A tyrosine on a loop, beside a largely hydrophobic helix, marked the binding site on the target, an LRAT domain-containing protein from Alteromonadaceae. The starting binder was a three-helix miniprotein of 65 residues. All structures and binding effects described here were inferred by computation rather than observed.

Target sequence: MPAPLLWFGAACLGLYASNRANDAYLKSTNTVRTLPGDSSKRITPRNGAIVTCGIYGVLDHTGVWVNGNIYELSGKGLIRSVSPERFLHNRTGKKIYVACDEHYMPLAADDVSQRCIDNLFQLRDYHLINNNCHQFVAEMLTGERTKITSFSDLNEALSSLFLTSINWHEAKVDFR

Starting binder: QAVTEEDLDEVMSAIKETFKDDDDDDARDVFVLILAQALVVNGLSPLSPEEIQELYEAFKEELNQ

The two are predicted to dock like this:
């Protein structure tokens, strides 16, 4: 068995490469037209909009924008509301991206904000296959629990729900 | 090749910065997320919480050398 640091570095590099392949696939199918990092256009999020930040370029962490905060499933399984600054804490991404249509308008569903508020502080068993940050976001969007495991799955769900290609633009955020 | 030397340097620098403090629970969560995703992508069995903690402690010890 390789040393833990070497193993972890190899895992990060493998996930980095896998994510680049997944990004290319999403673009080739027109599921995503603008990936996080492709654009410097700054867009003000709306309540119920979907936001993301990067972790080393190997994972994406997602949440729902509500009233200037972000609702998320934490790594310990708590549904919580955090500031944009906390959402970026210990993530290598310095920017938050918001999912938009081709007209620079944040994609949001009518009852997403209320579902986030209704689920605040619920404790879920965090599980990469059965319950994870992307599944939380998809559940808030649709009202149904879904079995998704990746940012790619989430983008496909968003594109299908809103019947559009997804465009990730920089969120215009006041950190305070 | 899909990964450049610049990409590797960037990832390793981020790892060192993220894990510099010994008792940062948010950093441990990042370790757990990346480890678990790597197991899933490679079709490997999940690890027990004890196995994960042992790997994390060994990882941190090696990083500080």
């Amino acid at each position: 068995m390789p040393a833990p640091l070497l193993w972890f570095g190899a895992a990060c590099l493998g996930l980095y490469a896998s994510n680049r392949a997944n990004d290319a696939y999403l673009k080739s199918t027109n599921t995503v037209r603008t990936l996080p990092g492709d654009s410097s256009k700054r867009i003000t999020p709306r309540n119920g909009a979907i936001v993301t930040c990067g972790i080393y370029g190997v994972l994406d962490h997602t949440g729902v924008w509500v009233n200037g905060n972000i609702y998320e499933l934490s790594g310990k399984g708590l549904i919580r509301s955090v500031s944009p600054e906390r959402f970026l804490h210990n993530r290598t991404g310095k920017k938050i991206y918001v999912a938009c249509d081709e007209h620079y308008m944040p994609l949001a569903a009518d009852d997403v904000s209320q579902r986030c508020i209704d689920n605040l502080f619920q404790l879920r068993d965090y599980h990469l296959i059965n319950n994870n940050c992307h599944q939380f976001v998809a559940e808030m969007l649709t009202g149904e629990r879904t079995k998704i495991t990746s940012f790619s799955d989430l983008n496909e769900a968003l594109s299908s729900l809103f019947l559009t290609s997804i465009n990730w633009h920089e969120a215009k955020v006041d950190f305070r | 090749q899909a990964v450049t030397e610049e990409d590797l340097d960037e990832v390793m620098s981020a790892i060192k910065e993220t894990f510099k403090d010994d008792d940062d629970d948010d950093a441990r969560d990042v370790f757990v997320l990346i480890l678990a995703q790597a197991l899933v992508v490679n079709g490997l069995s999940p690890l027990s919480p004890e196995e994960i903690q042992e790997l994390y402690e060994a990882f941190k010890e090696e990083l500080n050398q």

The binder's first two helices met the tyrosine, target Y56, and nearby target F8, while its third helix covered target P4 and L5. Each mutant was made from and compared with the template, the best binder up to that point.

## Mutant 1: I34M+A36K+E62V

Binder I34 lay against target F8, C12, I55 and Y56, while A36 touched target L128 and E62 hydrogen-bonded to the backbone of target L5. Replacing all three was computed to be unfavorable. No reliable binding geometry emerged, so the cause remained open.

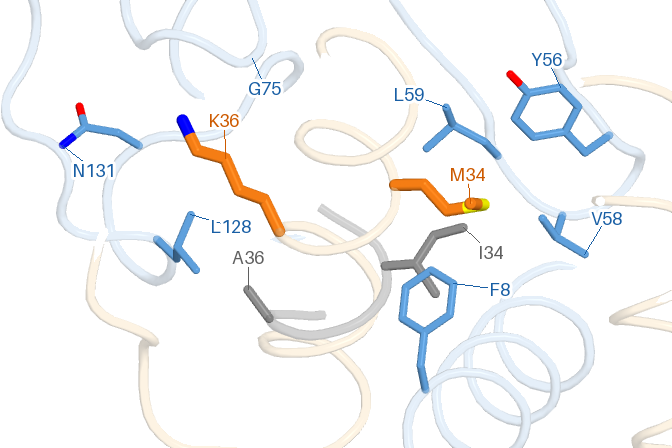
I34M and A36K near target F8, Y56 and L128, with old side chains gray, new ones orange and target residues blue. Only one of the repeated predictions is pictured each time, with dashes for its possible hydrogen bonds; the text counts only contacts that most of the models share.

## Mutant 2: D29W+F31L+E62A

In helix 2, binder D29 rested on target G75 and F31 on target F8; E62 held target L5. This mutant was computed to be strongly unfavorable and could not be placed with confidence. Crowding by tryptophan or loss of aromatic packing may have contributed.

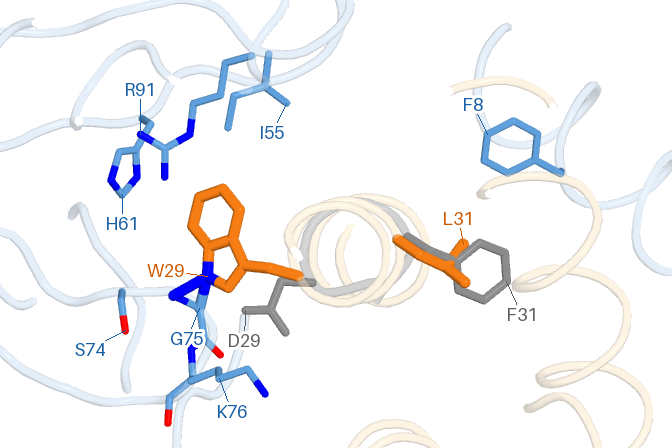
D29W and F31L with target F8, S74, G75 and K76.

## Mutant 3: V3M+V30T+F59E

Binder V3 grazed target L13, Y16 and A17, V30 met target Y56, and F59 covered target P4, L5 and F8. The combination was computed to be highly unfavorable. Its position was uncertain, but burying glutamate among nonpolar groups would plausibly be costly.

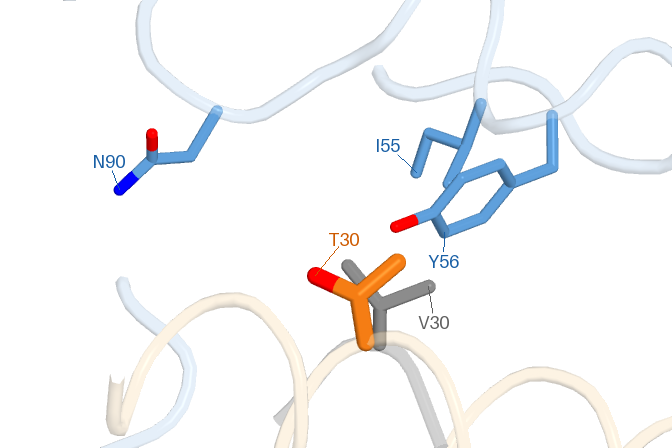
V30T beside target I55, Y56 and N90.

## Mutant 4: D7E+F31W+V40G

Binder D7 hydrogen-bonded to target Y16, F31 touched target F8, and V40 touched target I129. Their mutation was computed to be unfavorable, leaving no dependable model of the complex. Glycine, which lacks a side chain and destabilizes helices, was one possible cause.

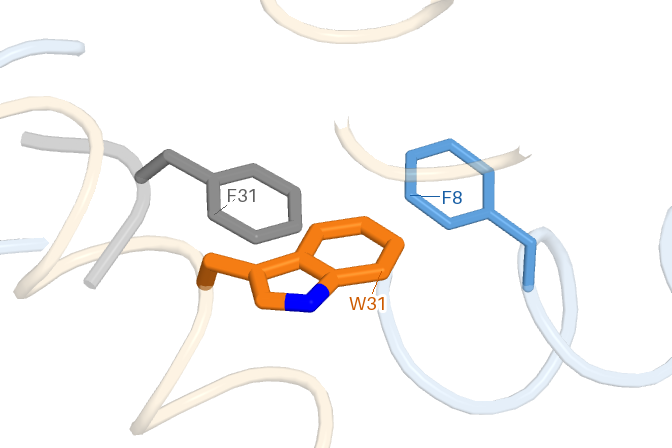
F31W beside target F8.

## Mutant 5: T4S+D29E+F59V

Binder T4, in a loop, made no lasting contact. D29 touched target G75, and F59 spanned target P4, L5 and F8. The mutant was computed to be favorable and became the template.

Binder E29 hydrogen-bonded to the backbone of target G75, perhaps owing to its longer reach. V59 gave up target F8 but kept target P4 and L5, remaining nonpolar where glutamate had not. Elsewhere, binder L35 met target F8 and N42 bonded to the backbone of target A11, although other contacts lapsed. No single mutation could be credited.

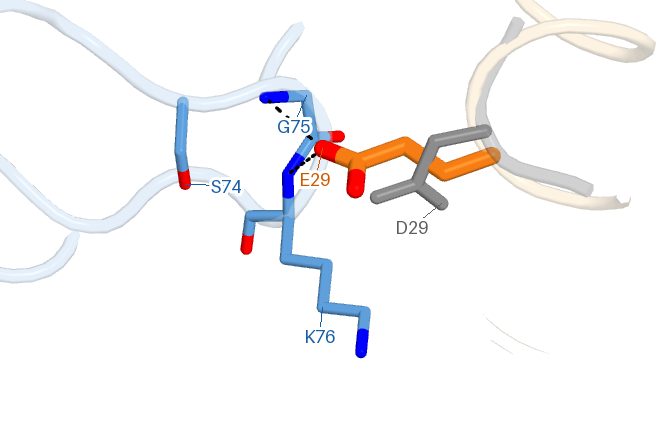
D29E beside target S74, G75 and K76.

## Mutant 6: A36V+Q37D+L63F

Binder A36 contacted target L128, Q37 lay against target L15 and L59, and L63 met target L5. These mutations were computed to be strongly unfavorable, with no trustworthy placement. A short, charged aspartate may have suited the leucines less well than glutamine.

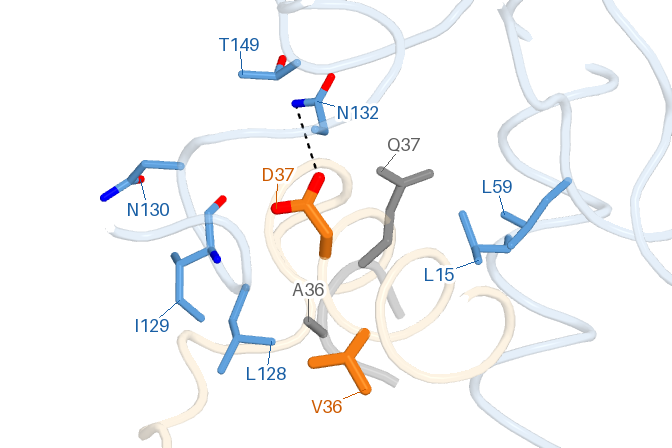
Q37D and A36V among target L15, L59 and L128.

## Mutant 7: L8A+E29F+E62R

Binder L8 touched target L13, while E29 and E62 bonded to the target backbone at G75 and L5. The set was computed to be markedly unfavorable. The geometry was unresolved, but neither phenylalanine nor arginine can accept hydrogen bonds as glutamate does, which may have mattered.

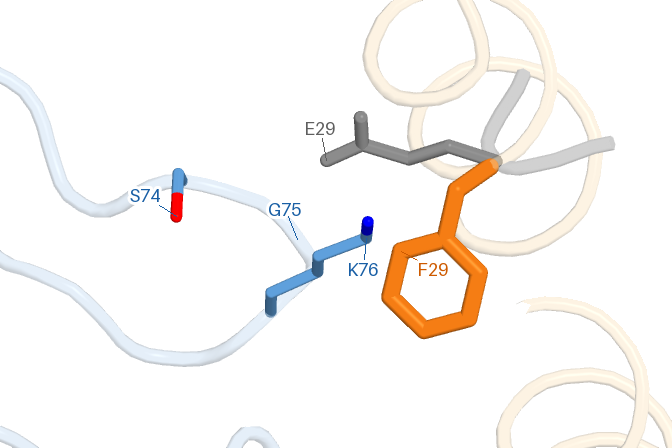
E29F near target S74, G75 and K76.

## Mutant 8: L55M

Binder L55, in helix 3, bridged target P4 and W7. Methionine here was computed to be unfavorable. It retained only target W7, and binder L35, V41 and N42 also lost contacts. Branched leucine probably filled this space better than a flexible, unbranched chain.

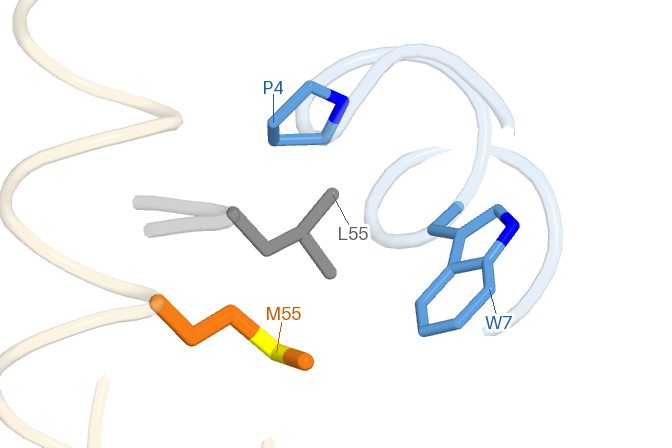
L55M with target P4 and W7.

## Mutant 9: F19Y

Binder F19, in helix 1, had no persistent target contact in this template. Adding a hydroxyl was computed to be unfavorable. The tyrosine merely brushed target F8 and Y56, and binder L33 lost target G75. These small shifts did not clearly explain the result.

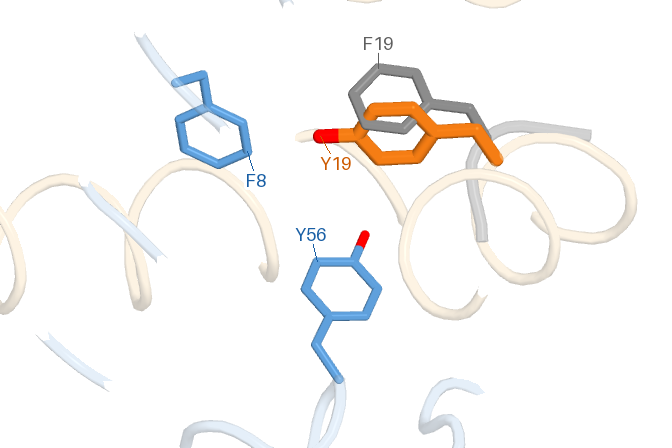
F19Y near target F8 and Y56.

## Mutant 10: D7S+D22Y+A58L

Binder D7 bonded to target Y16, loop residue D22 had no regular partner, and A58 touched target P4. Together the mutations were computed to be unfavorable. Binder Y22 reached target H89, N90 and the backbone of R91, and L58 kept target P4, but S7 lost the hydrogen bond. That loss may have outweighed the added contacts.

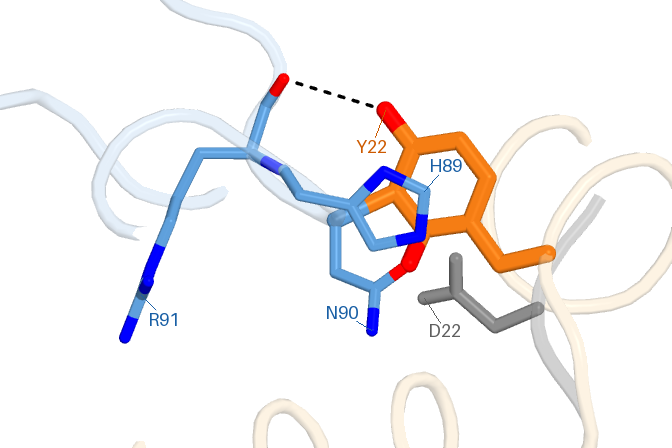
D22Y with target H89, N90 and R91.

## Mutant 11: V11D+I34M+E62V

Binder V11 lightly touched target C12 and V58, I34 met target F8, Y56 and L59, and E62 bonded to target L5. The mutant was computed to be strongly unfavorable and had no reliable placement. Mutant 1 shared two mutations and suffered less, which implicated the charge at position 11, although the templates differed.

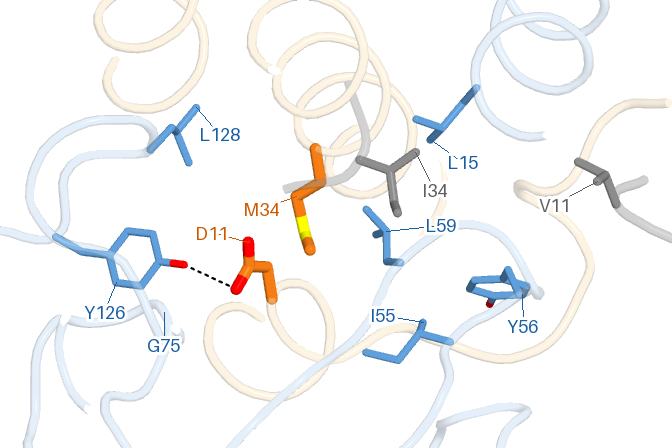
I34M and V11D with target L15, I55, Y56 and L59.

## Mutant 12: D26F+Q37M+E62Y

Binder D26 hydrogen-bonded to target H89, Q37 leaned on target L15 and L59, and E62 bonded to target L5. Making all three more hydrophobic was computed to be highly unfavorable. Lost polar interactions were a possible reason, though the complex could not be modelled confidently.

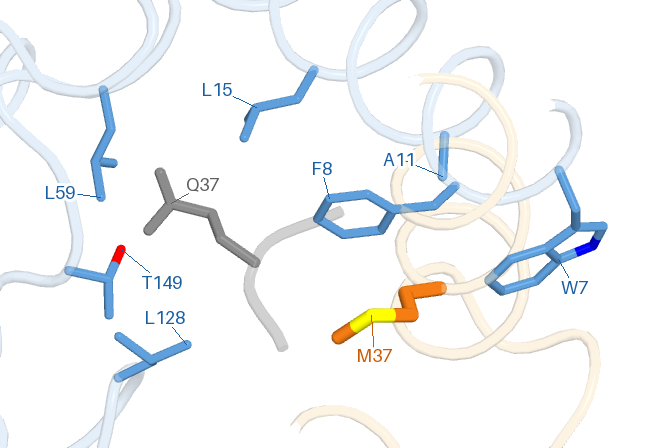
Q37M, superimposed on the template's pose, near target L15, L59 and T149.

## Mutant 13: V30S+I34V+A58Q

Binder V30 touched target Y56, I34 met target F8, Y56 and L59, and A58 touched target P4. This combination was computed to be favorable and was carried forward as the template.

Binder S30 contacted target I55 and bonded to the backbone of target N90. V34 kept its predecessor's partners and added target I55 and V58, while Q58 stayed on target P4. The backbone of binder F31 gained a hydrogen bond to target Y56. Smaller side chains may have let helix 2 settle closer, though no mutation was tested alone.

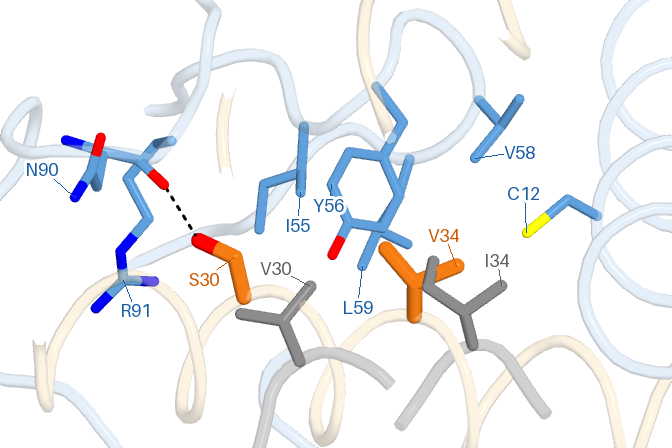
I34V and V30S among target I55, Y56, V58 and N90.

## Mutant 14: T18R+E29S+L63F

Binder T18 rested on target Y56, E29 engaged target S74 and G75, and L63 touched target L5. The change was computed to be strongly unfavorable, and its geometry was uncertain. Arginine may have crowded the target tyrosine, or serine may have fallen short of the backbone.

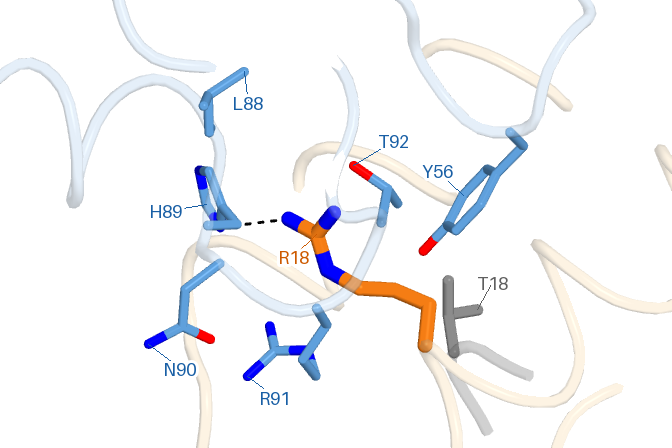
T18R near target Y56, N90 and T92.

## Mutant 15: E29D+V34A+E62K

Binder E29 and E62 bonded to the target backbone at G75 and L5, while V34 filled the patch around target Y56. The mutant was computed to be roughly neutral, and the template was retained.

Binder D29 kept the backbone bond and formed salt bridges with target R80 and R91. However, A34 touched only target Y56, and K62 lost the hydrogen bond. Electrostatic gains may have offset these losses.

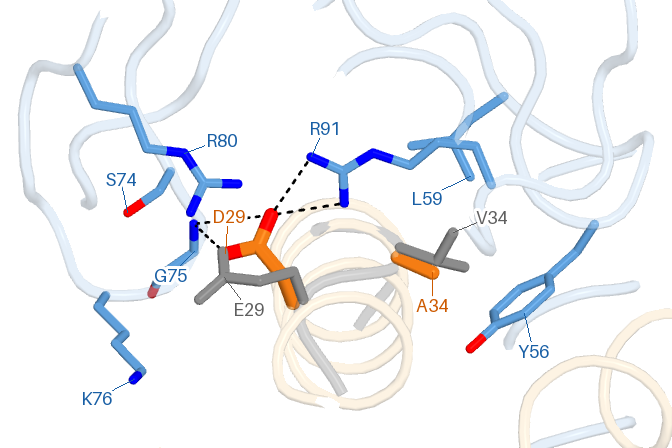
E29D and V34A with target Y56, G75, R80 and R91.

## Mutant 16: V11K+I15L+V32L

Binder V11 met target V58, I15 lay against target F8, C12 and Y56, and V32 touched target G75. The trio was computed to be markedly unfavorable, with no dependable placement. As in mutant 11, a charge at position 11 may have been poorly tolerated.

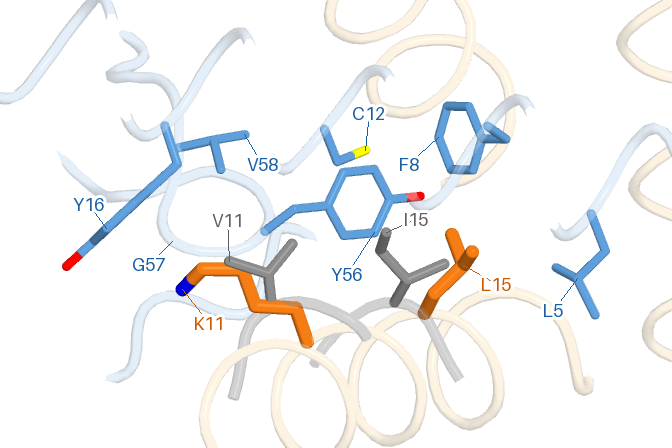
V11K and I15L among target F8, C12, Y56 and V58.

## Mutant 17: V11I

Binder V11, in helix 1, contacted only target V58. Isoleucine was computed to be favorable, and this mutant became the template. The larger side chain reached target C12, L13 and Y16 as well as V58. Although a few contacts elsewhere lapsed, the extra carbon probably filled a hydrophobic gap between the target's helix and loop.

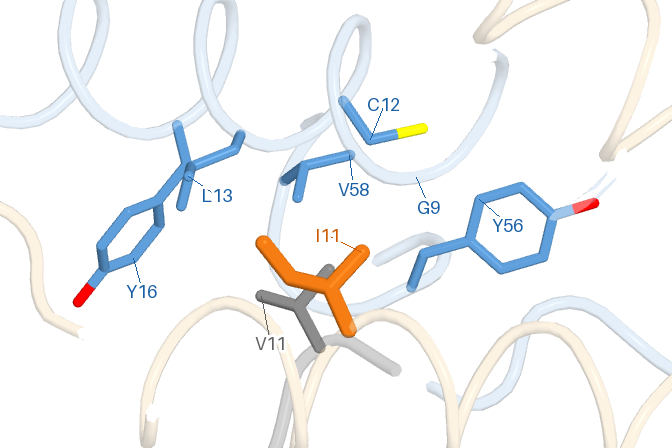
V11I among target C12, L13, Y16 and V58.

## Mutant 18: E29D+V32I+L55Q

Binder E29 engaged target S74 and G75, V32 touched target G75, and L55 bridged target P4 and W7. These mutations were computed to be strongly unfavorable. Binder D29 gained a salt bridge to target R80 and I32 reached target Y126, but Q55 lost target P4 and scarcely met target W7. Together with mutant 8, this suggested that losing the leucine was costly.

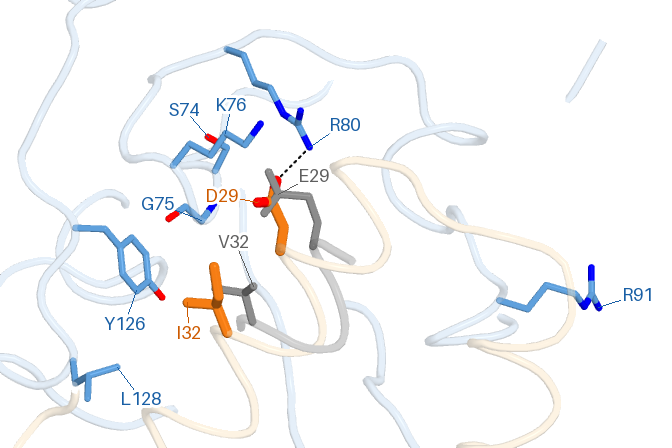
E29D and V32I near target G75, R80 and Y126.

## What the predictions favored

The best design was mutant 17, which carried T4S+V11I+D29E+V30S+I34V+A58Q+F59V and was computed to be far more favorable than the starting binder.

Final binder: QAVSEEDLDEIMSAIKETFKDDDDDDARESFVLVLAQALVVNGLSPLSPEEIQELYEQVKEELNQ

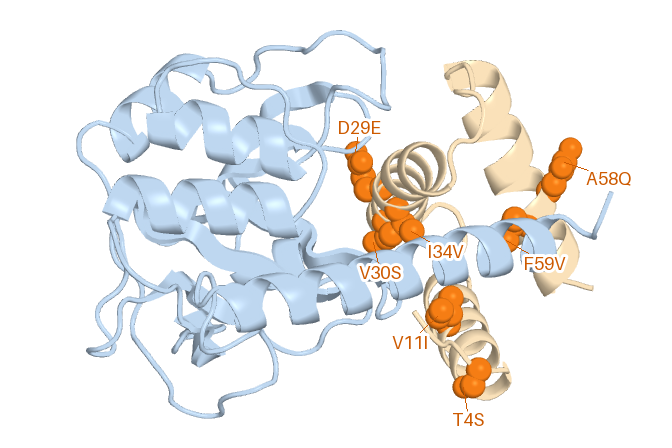
The final complex, with the target pale blue, the binder pale orange and side chains differing from the start as orange spheres.

The predictions favored a hydrophobic center with closely matched side chains. At binder position 11, isoleucine facing target C12, L13, Y16 and V58 gave the only gain traced to a single mutation. Binder I15, F31 and V34 covered target F8 and Y56, while L55 and V59 served the patch formed by target P4, L5 and W7.

Around this center, the favored design offered hydrogen bonds: binder D7 to target Y16, and E29, S30 and E62 to the target backbone at G75, N90 and L5, respectively. Acidic side chains at 7, 29 and 62 and a small polar one at 30 therefore appeared suitable, although this evidence came from combined mutations.

The predictions argued against replacing binder L55 with methionine or glutamine and, less directly, against charges at 11, 37 or 59 and aromatic bulk at 29. New contacts at the rim were not predicted to improve binding when established packing or hydrogen bonds were sacrificed in mutants 10, 15 and 18.